# Fitting an antibody to a DUF1902 protein

An aspartate at the end of a strand, just before a short loop, is the most distinctive residue of this site. Around it lay further acidic side chains, strands rich in valine, and a helix bearing leucines. The target was a DUF1902 domain-containing protein from an unclassified Afifella, possibly a single domain of it, and the binder was an antibody Fv.

Target sequence: MTESSTHSIEITADWDPEARVWVAVSEDVPGLVVEARSVDTLVAEIEALIPQLLRANGHHSDAPAGIEYHLTAHVRSTLSAAA

Starting heavy and light chains: VH: EVQLVQSGAEVKKPGASVKVSCKASGYTSRYYRDYWVRQAPGQGLEWIGEISPKNGKTNFNEKFKSRATLTVDTSTSTAYLELSSLRSEDTAVYYCARGRILRYWGQGTLVTVSS VL: DIQMTQSPSSLSASVGDRVTITCKASQNIGIALAWFQQKPGKAPKGLIYSANKLQSGVPSRFSGSGSGTDFTLTISSLQPEDFATYYCQQFYSSPWTFGQGTKVEIK

This is the structural model for those sequences.
Amino acid sequence: MTESSTHSIEITADWDPEARVWVAVSEDVPGLVVEARSVDTLVAEIEALIPQLLRANGHHSDAPAGIEYHLTAHVRSTLSAAA
Amino acid sequence: EVQLVQSGAEVKKPGASVKVSCKASGYTSRYYRDYWVRQAPGQGLEWIGEISPKNGKTNFNEKFKSRATLTVDTSTSTAYLELSSLRSEDTAVYYCARGRILRYWGQGTLVTVSS
Amino acid sequence: DIQMTQSPSSLSASVGDRVTITCKASQNIGIALAWFQQKPGKAPKGLIYSANKLQSGVPSRFSGSGSGTDFTLTISSLQPEDFATYYCQQFYSSPWTFGQGTKVEIK
Repeated sequence: MTESSTHSIEITADWDPEARVWVAVSEDVPGLVVEARSVDTLVAEIEALIPQLLRANGHHSDAPAGIEYHLTAHVRSTLSAAA
Repeated sequence: EVQLVQSGAEVKKPGASVKVSCKASGYTSRYYRDYWVRQAPGQGLEWIGEISPKNGKTNFNEKFKSRATLTVDTSTSTAYLELSSLRSEDTAVYYCARGRILRYWGQGTLVTVSS
Repeated sequence: DIQMTQSPSSLSASVGDRVTITCKASQNIGIALAWFQQKPGKAPKGLIYSANKLQSGVPSRFSGSGSGTDFTLTISSLQPEDFATYYCQQFYSSPWTFGQGTKVEIK
């Protein structure tokens, strides 16, 4: 039961090349999972879900600045050296 | 096509240990956690635990914490579950899965514990 | 541990029927609920995550609803390939737990 929720929420997104979606998850928001084909959609979905999940978990924020989150997205790729 | 391929069936005596491997074929994200779930014959699914390939951190169902070891070998994209001090109630199909929504599943490994 | 209770434990249905399966959590889990399908001799396959989101590649006849403690999986028009056992699973807190399953059989 915390009076403040100004603690930053860490969200990690990874690209799944088989499913061809970004998959975002967080250790800081129980139940947060978002799939989207673009980072723009991913961000929109994350911002819609965070308040809903925090309310479902009984959390309240006293912070006038709102909810802060950090999204880190990973892409790993290999290019062929020569043809 | 992504596939998780597990090691073959095992028959063990009570008190022994078993080590099940789970190797990814094809590409999956190197940041996906590996999850382990088992299913006793005719019964439902039971979560054993998870391991992060990034830093090796684990999270276990407390029921298994004293007997289970999870490891990953990122160079071969292979995860391992070792379960010690086996009992007859550990007889089950053991599954690996990858990704928080459990998108990719191995075919399962039957471990039979009998005296 | 959070107990997940499914109902019914089994049901018989015909191709084309609307099928509804319920899942009740022993405490508030928000929307941290997933649904899986399992056929005999096969690994589970994910259908729904976060209560109502379809996994990629899952047919739109599958839908999920609910939040808090009460959740529903609906198959709007049952197909021959849908005869299987269905599990709900909470991923709100450790240990992750599954319902005991609902077997959907052909009538």

All structures and binding outcomes here were computed, and none was measured. Numbering runs sequentially along each chain and follows no antibody scheme. Residues marked heavy or light belong to the antibody. Each round mutated the incumbent, the best design up to that point, and was compared with it.

## Round 1

Light p.Gln55Leu, in CDR-L2, scored about level with the incumbent. The glutamine had no stable contact, and the leucine only grazed target Glu35. Light Tyr49 gained packing against target Val34, while heavy Val2 lost target Glu18. A side chain so peripheral probably had little to offer either way, and the starting design stayed.

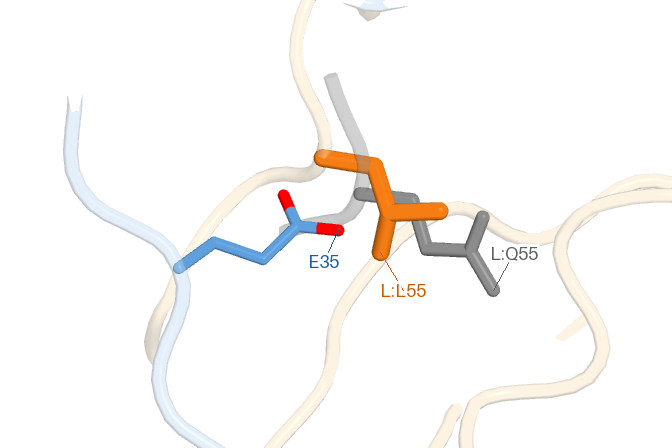
Light p.Gln55Leu is shown near target Glu35, with the old side chain gray, the new one orange and target residues blue. Only one of the repeated predictions is pictured each time, with dashes for its possible hydrogen bonds; the description keeps to bonds found in a majority of the models.

## Round 2

Heavy p.Tyr104Met + light p.Asn28Arg gave a predicted loss and was discarded. Heavy Tyr104, in CDR-H3, had hydrogen-bonded to target Asp16 and packed against it and Glu18. Light Asn28, in CDR-L1, had merely brushed target Ala56. The variant could not be placed reliably. Methionine lacks both ring and hydroxyl, making it the likelier cause, though the mutations were not separated.

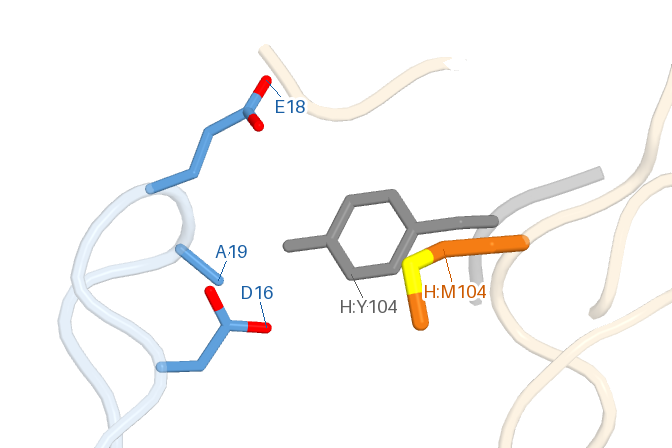
Heavy p.Tyr104Met is shown with target Asp16, Glu18 and Ala19.

## Round 3

Heavy p.Ser29Thr + light p.Ser50Lys was expected to be a weaker binder, so the incumbent remained. Both serines had been marginal: heavy Ser29 in CDR-H1 beside target Asp14 and Trp15, and light Ser50 in CDR-L2 beside target Val33. No trustworthy complex emerged. A long, charged lysine may have fitted poorly against the valine, but the contacts did not establish this.

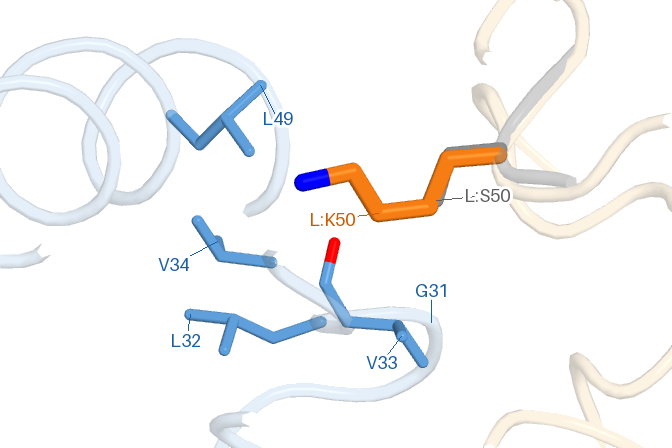
Light p.Ser50Lys, laid onto the earlier design's pose, is shown with target Gly31, Leu32, Val33, Val34 and Leu49.

## Round 4

Heavy p.Arg103Gly scored below the incumbent and was dropped. This CDR-H3 arginine had formed salt bridges with target Asp16 and Glu35 and rested against Ala19. With glycine, the binding position became uncertain. As the only mutation, it carried the blame, presumably because it removed a positive charge between carboxylates and may also have loosened the loop.

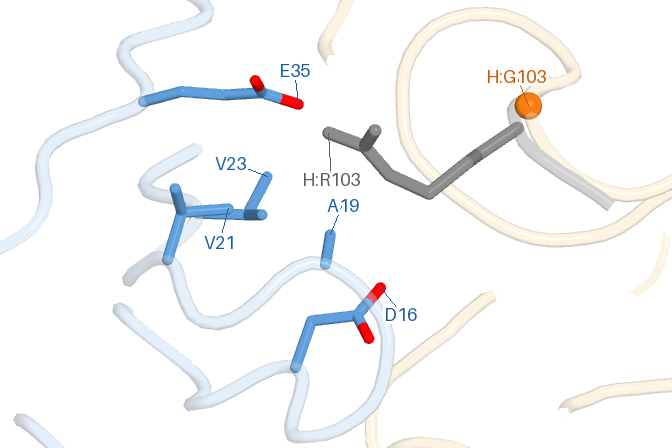
Heavy p.Arg103Gly, superimposed on the earlier design's pose, is shown with target Asp16, Ala19 and Glu35.

## Round 5

Heavy p.Ile101Glu + light p.Tyr49Asp + light p.Ser50Lys brought a predicted loss and was not kept. Heavy Ile101 in CDR-H3 and light Tyr49 in the framework had both lain against target Val33 and Glu35, the tyrosine also hydrogen-bonding to the Glu35 backbone. Light Ser50 had sat at the edge of Val33. The variant had no dependable placement. Charges around a valine, including acids beside a glutamate, plausibly replaced nonpolar packing with repulsion.

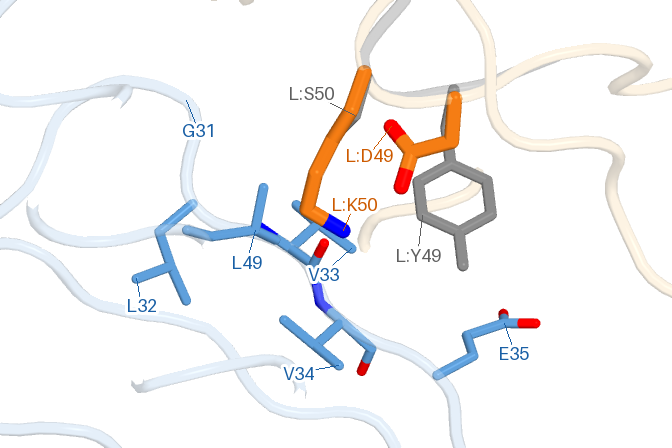
Light p.Tyr49Asp + light p.Ser50Lys, overlaid on the earlier design's pose, is shown with target Val33, Val34, Glu35 and Leu49.

## Round 6

Light p.Gly30Ser was expected to be a stronger binder and became the incumbent. The CDR-L1 glycine had scarcely reached target Ala56, whereas serine packed against Leu53 on the same helix. Light Tyr92 also gained a hydrogen bond to that leucine's backbone. A small side chain apparently filled unused space, and it may have steadied the loop as well.

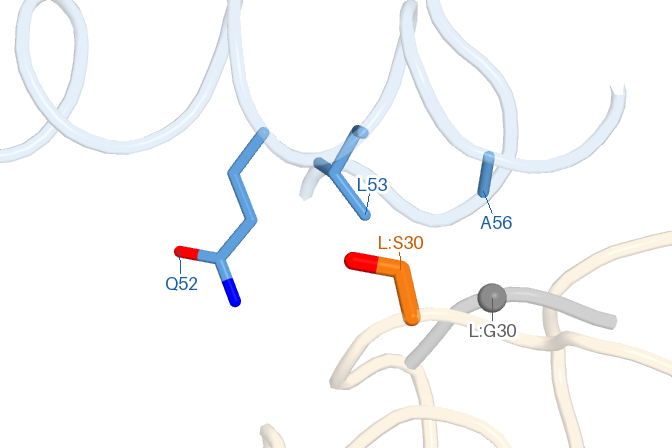
Light p.Gly30Ser is shown with target Gln52, Leu53 and Ala56.

## Round 7

Heavy p.Tyr32Trp + heavy p.Ile101Leu scored below the incumbent and was set aside. In CDR-H1, tryptophan still packed against target Asp16 but lost the tyrosine's hydrogen bond to it and its contact with Val23. The leucine kept target Val33 and added Glu35. Light Ser56 gained hydrogen bonds to target Ala19 and Glu35, while light Tyr92 lost its bond to Leu53. The missing hydroxyl was a plausible cause, though unproven.

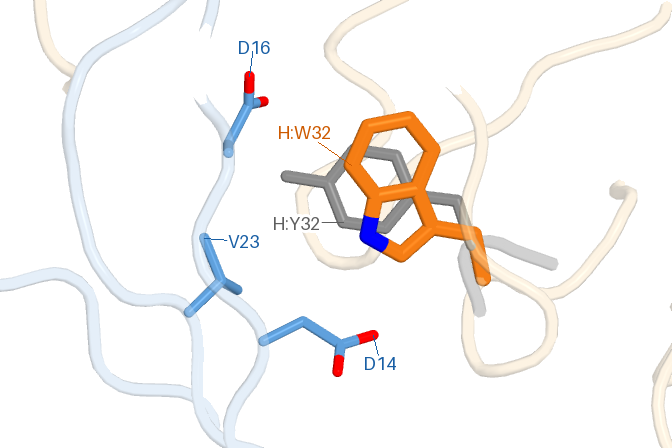
Heavy p.Tyr32Trp is shown with target Asp14, Asp16 and Val23.

## Round 8

Heavy p.Ser29Pro + heavy p.Tyr104Gly + light p.Ile31Phe produced a large predicted loss and was rejected. Glycine gave up the tyrosine's hold on target Asp16 and Glu18, and proline lost the serine's faint contacts. In CDR-L1, phenylalanine lay against target Gln52, whereas isoleucine had met Leu49. Heavy Tyr31 gained contacts with target Thr12 and Asp14, evidently too little compensation. Removal of heavy Tyr104 was again a suspect, although proline could also have distorted CDR-H1.

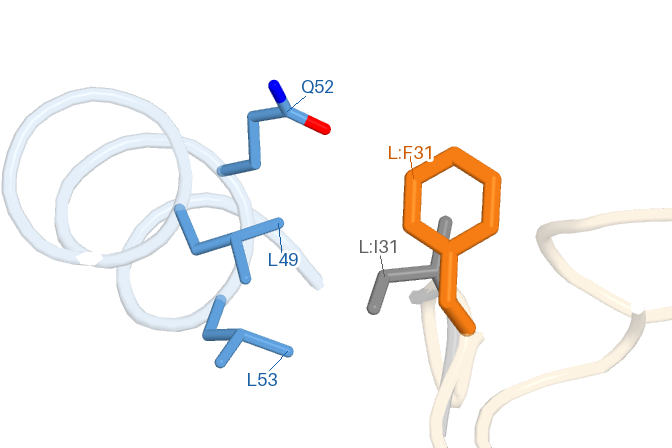
Light p.Ile31Phe is shown with target Leu49, Gln52 and Leu53.

## Round 9

Heavy p.Arg103Lys was expected to be a weaker binder, leaving the incumbent in place. Lysine kept the salt bridge to target Asp16 but lost Glu35 and Ala19. Heavy Arg100 took up Glu35 and shifted from target Val25 to Val23, and heavy Tyr104 no longer packed against Asp16. Charge alone was therefore insufficient. Arginine's longer reach and broad guanidinium group probably suited this space better.

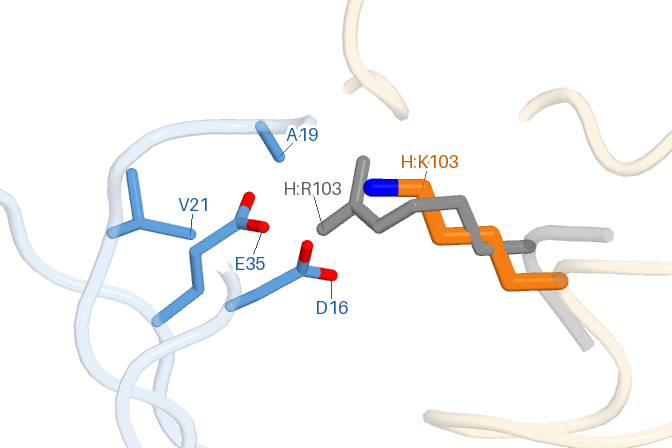
Heavy p.Arg103Lys is shown with target Asp16, Ala19, Val21 and Glu35.

## Round 10

Heavy p.Arg30Phe + heavy p.Tyr31Phe + heavy p.Ile101Phe scored far below the incumbent and went no further. Heavy Phe30, like the arginine, hardly met target Arg76. Heavy Phe31 left target His74 and spread across Asp14, Trp15, Asp16 and Val23, while heavy Phe101 added Glu35 to its Val33 contact. Meanwhile heavy Arg103 lost target Asp16 and Ala19, and heavy Tyr27 lost Pro17. The rings may have crowded their neighbours and covered carboxylates without offering polar partners.

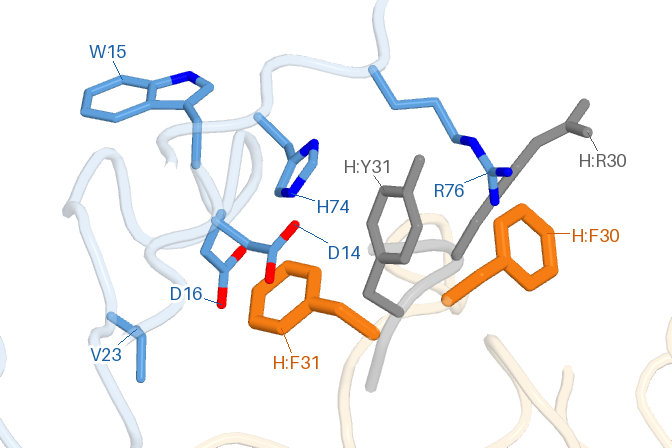
Heavy p.Arg30Phe + heavy p.Tyr31Phe is shown with target Asp14, Trp15, Asp16, Val23, His74 and Arg76.

## Round 11

Heavy p.Tyr31Arg + light p.Gln55Leu + light p.Tyr92Met delivered a predicted gain, and all were carried forward. Heavy Arg31 preserved the packing against target Asp14 and His74 and added a salt bridge to Asp14. Light Leu55 made no stable contact. In CDR-L3, methionine retained target Pro30 but surrendered the tyrosine's contacts with Leu53, Ala56 and Asn57, including its hydrogen bonds.

Light Ser30 gained a hydrogen bond to target Gln52, and heavy Arg103 lost its bridge to Asp16. The new charge pair was an attractive explanation for the gain, but no variant tested it alone.

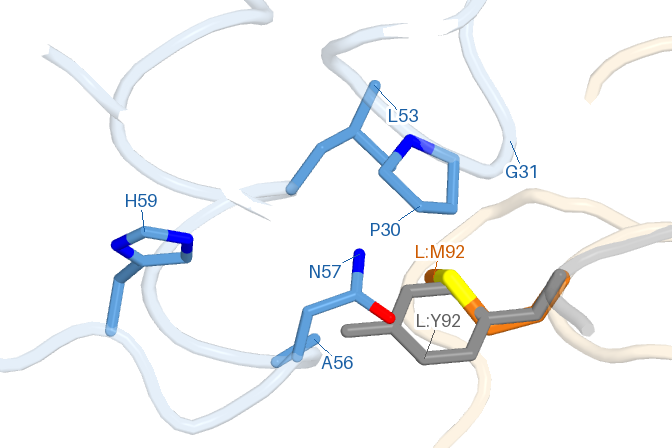
Light p.Tyr92Met is shown with target Pro30, Leu53, Ala56 and Asn57.

## Round 12

Heavy p.Arg100Asp + heavy p.Arg103Lys scored below the incumbent and was discarded. In CDR-H3, Arg100 had packed against target Val25 and Val33, hydrogen-bonded to the Ser26 backbone and paired with Glu27. Aspartate kept only Val25. This time lysine bridged both target Asp16 and Glu35, though it again lacked the Ala19 contact. Reversing a charge on this acidic face probably hurt, but the lysine had already been unfavourable alone.

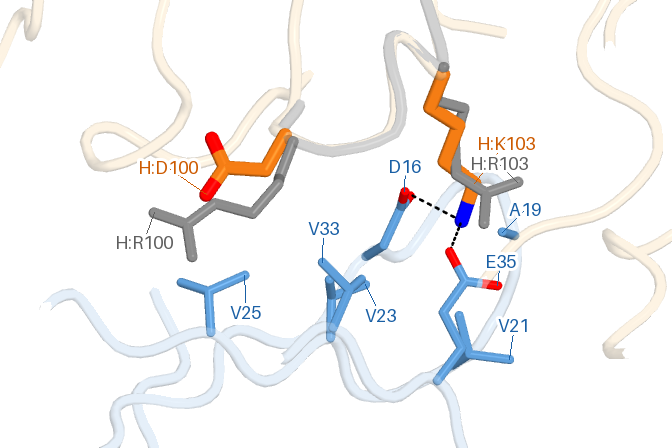
Heavy p.Arg100Asp + heavy p.Arg103Lys is shown with target Asp16, Ala19, Val25, Val33 and Glu35.

## Round 13

Heavy p.Arg31Gly + heavy p.Tyr32His + light p.Lys53Asn was expected to be a weaker binder and was not adopted. None of the new residues held a stable contact. The heavy mutations erased interactions with target Asp14, His74 and Asp16, and the CDR-L2 asparagine lost a slight touch on Glu45. Heavy Arg100 also let go of target Glu27. Together, the shorter side chains seem to have left the target's carboxylates short of partners.

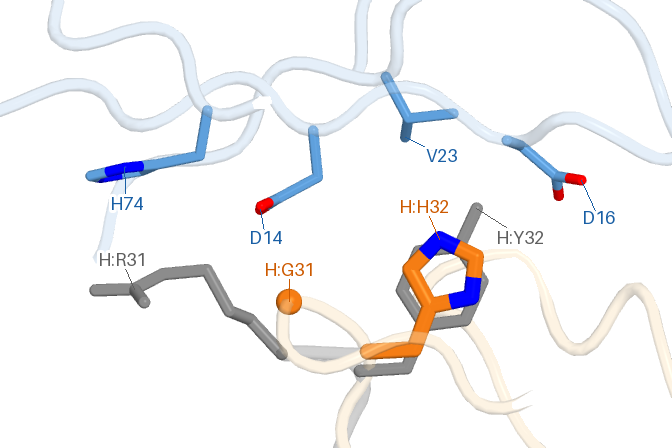
Heavy p.Arg31Gly + heavy p.Tyr32His is shown with target Asp14, Asp16, Val23 and His74.

## Round 14

Heavy p.Ser29Asp + heavy p.Tyr32Leu + light p.Ser50Tyr led to a large predicted loss, and the incumbent stood. The aspartate newly touched target Arg76, but the leucine abandoned Asp16 for Val23. Light Tyr50 kept the serine's hydrogen bond to the target Val33 backbone, added one to Gly31, and packed against Val33 and Leu49. However, light Ile31 lost Leu49, and heavy Arg100 lost target Ser26 and Glu27. The bulky ring may have displaced existing contacts just as Asp16 lost a donor.

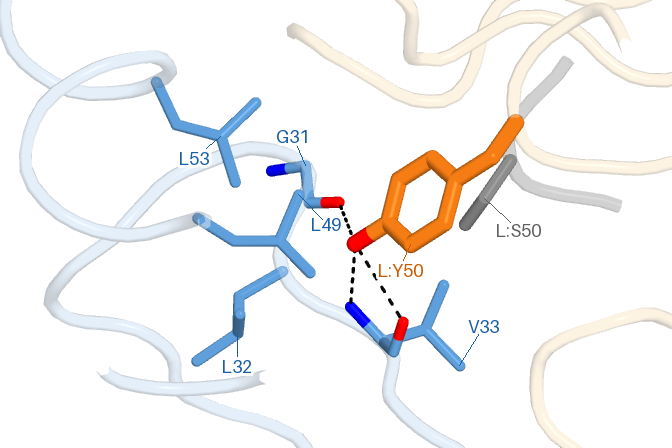
Light p.Ser50Tyr is shown with target Gly31, Val33, Leu49 and Leu53.

## Round 15

Heavy p.Thr28Ser + light p.Asn28Tyr + light p.Phe91Ile scored below the incumbent and was dropped. Heavy position 28, in CDR-H1, had no stable contact before or after. Light Tyr28 packed against target Ala56, but in CDR-L3 the isoleucine only skimmed Gly31 and Val33, where phenylalanine had rested. Light Ala32 lost target Gly31, and light Met92 moved from Pro30 to Ala56. This broader retreat from the target loop may have mattered more than the ring itself.

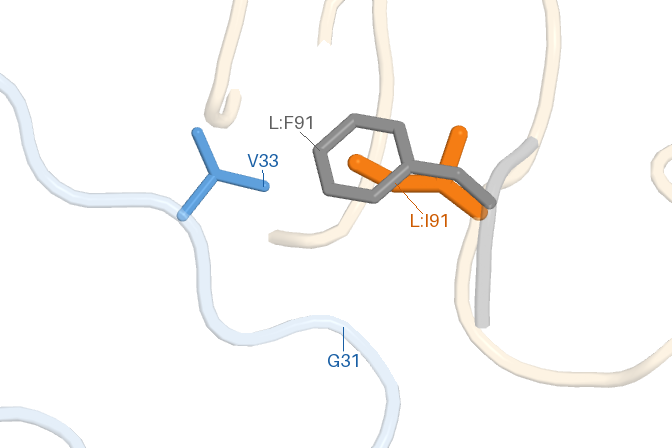
Light p.Phe91Ile is shown with target Gly31 and Val33.

## Round 16

Heavy p.Ile101Leu + light p.Phe91Thr was expected to be a stronger binder and became the incumbent. The leucine extended the isoleucine's packing from target Val33 to Val23 and Glu35, while the threonine only grazed Gly31, giving up the ring's packing there and on Val33. Heavy Arg103 recovered its bridge to target Asp16, light Tyr49 gained Val34, and the light Ser56 backbone hydrogen-bonded to Glu35. Heavy Arg100 lost target Ser26 and Glu27.

Leucine's different branching may have fitted the strands better. Still, it had accompanied a predicted loss in round 7, so the credit belonged to the pair.

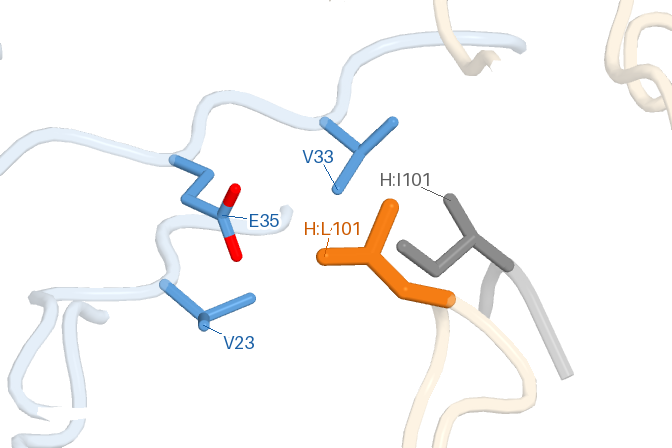
Heavy p.Ile101Leu is shown with target Val23, Val33 and Glu35.

## The resulting design

The round 16 design was the best overall and was expected to be a far stronger binder than the start, with moderate confidence in its modelled interface. It carried heavy p.Tyr31Arg + heavy p.Ile101Leu + light p.Gly30Ser + light p.Gln55Leu + light p.Phe91Thr + light p.Tyr92Met.

Final heavy and light chains: VH: EVQLVQSGAEVKKPGASVKVSCKASGYTSRRYRDYWVRQAPGQGLEWIGEISPKNGKTNFNEKFKSRATLTVDTSTSTAYLELSSLRSEDTAVYYCARGRLLRYWGQGTLVTVSS VL: DIQMTQSPSSLSASVGDRVTITCKASQNISIALAWFQQKPGKAPKGLIYSANKLLSGVPSRFSGSGSGTDFTLTISSLQPEDFATYYCQQTMSSPWTFGQGTKVEIK

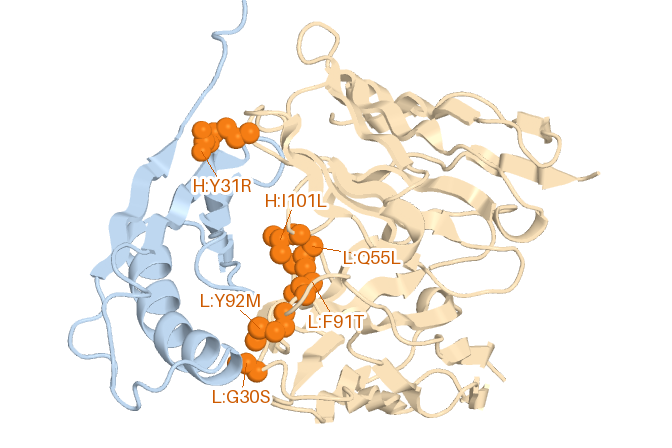
The whole final complex is shown with the target pale blue, the binder pale orange and side chains that differ from the start as orange spheres.

## What this target wants

The predictions favoured positive charges and hydrogen-bond donors facing the acidic residues. The firmest case was arginine at heavy 103, between target Asp16 and Glu35, where even lysine fell short. Tyrosines at heavy 32 and 104 also served Asp16, and every variant replacing either scored lower, though always with other mutations present. Arginines at heavy 31 and 33 paired with target Asp14 and Glu27.

Over the strand valines, the predictions favoured an aliphatic side chain at heavy 101, tyrosine at light 49 and the long arginine at heavy 100. Against the helix, they preferred serine to glycine at light 30, beside light Ile31 on target Leu49 and Leu53. Light 91 and 92 could give up their aromatic rings in suitable combinations.

The changes to avoid, judging mostly from combined mutations, were acids at heavy 100, heavy 101 or light 49, large side chains at light 50, and extra bulk that gained contacts at the expense of those around target Asp16.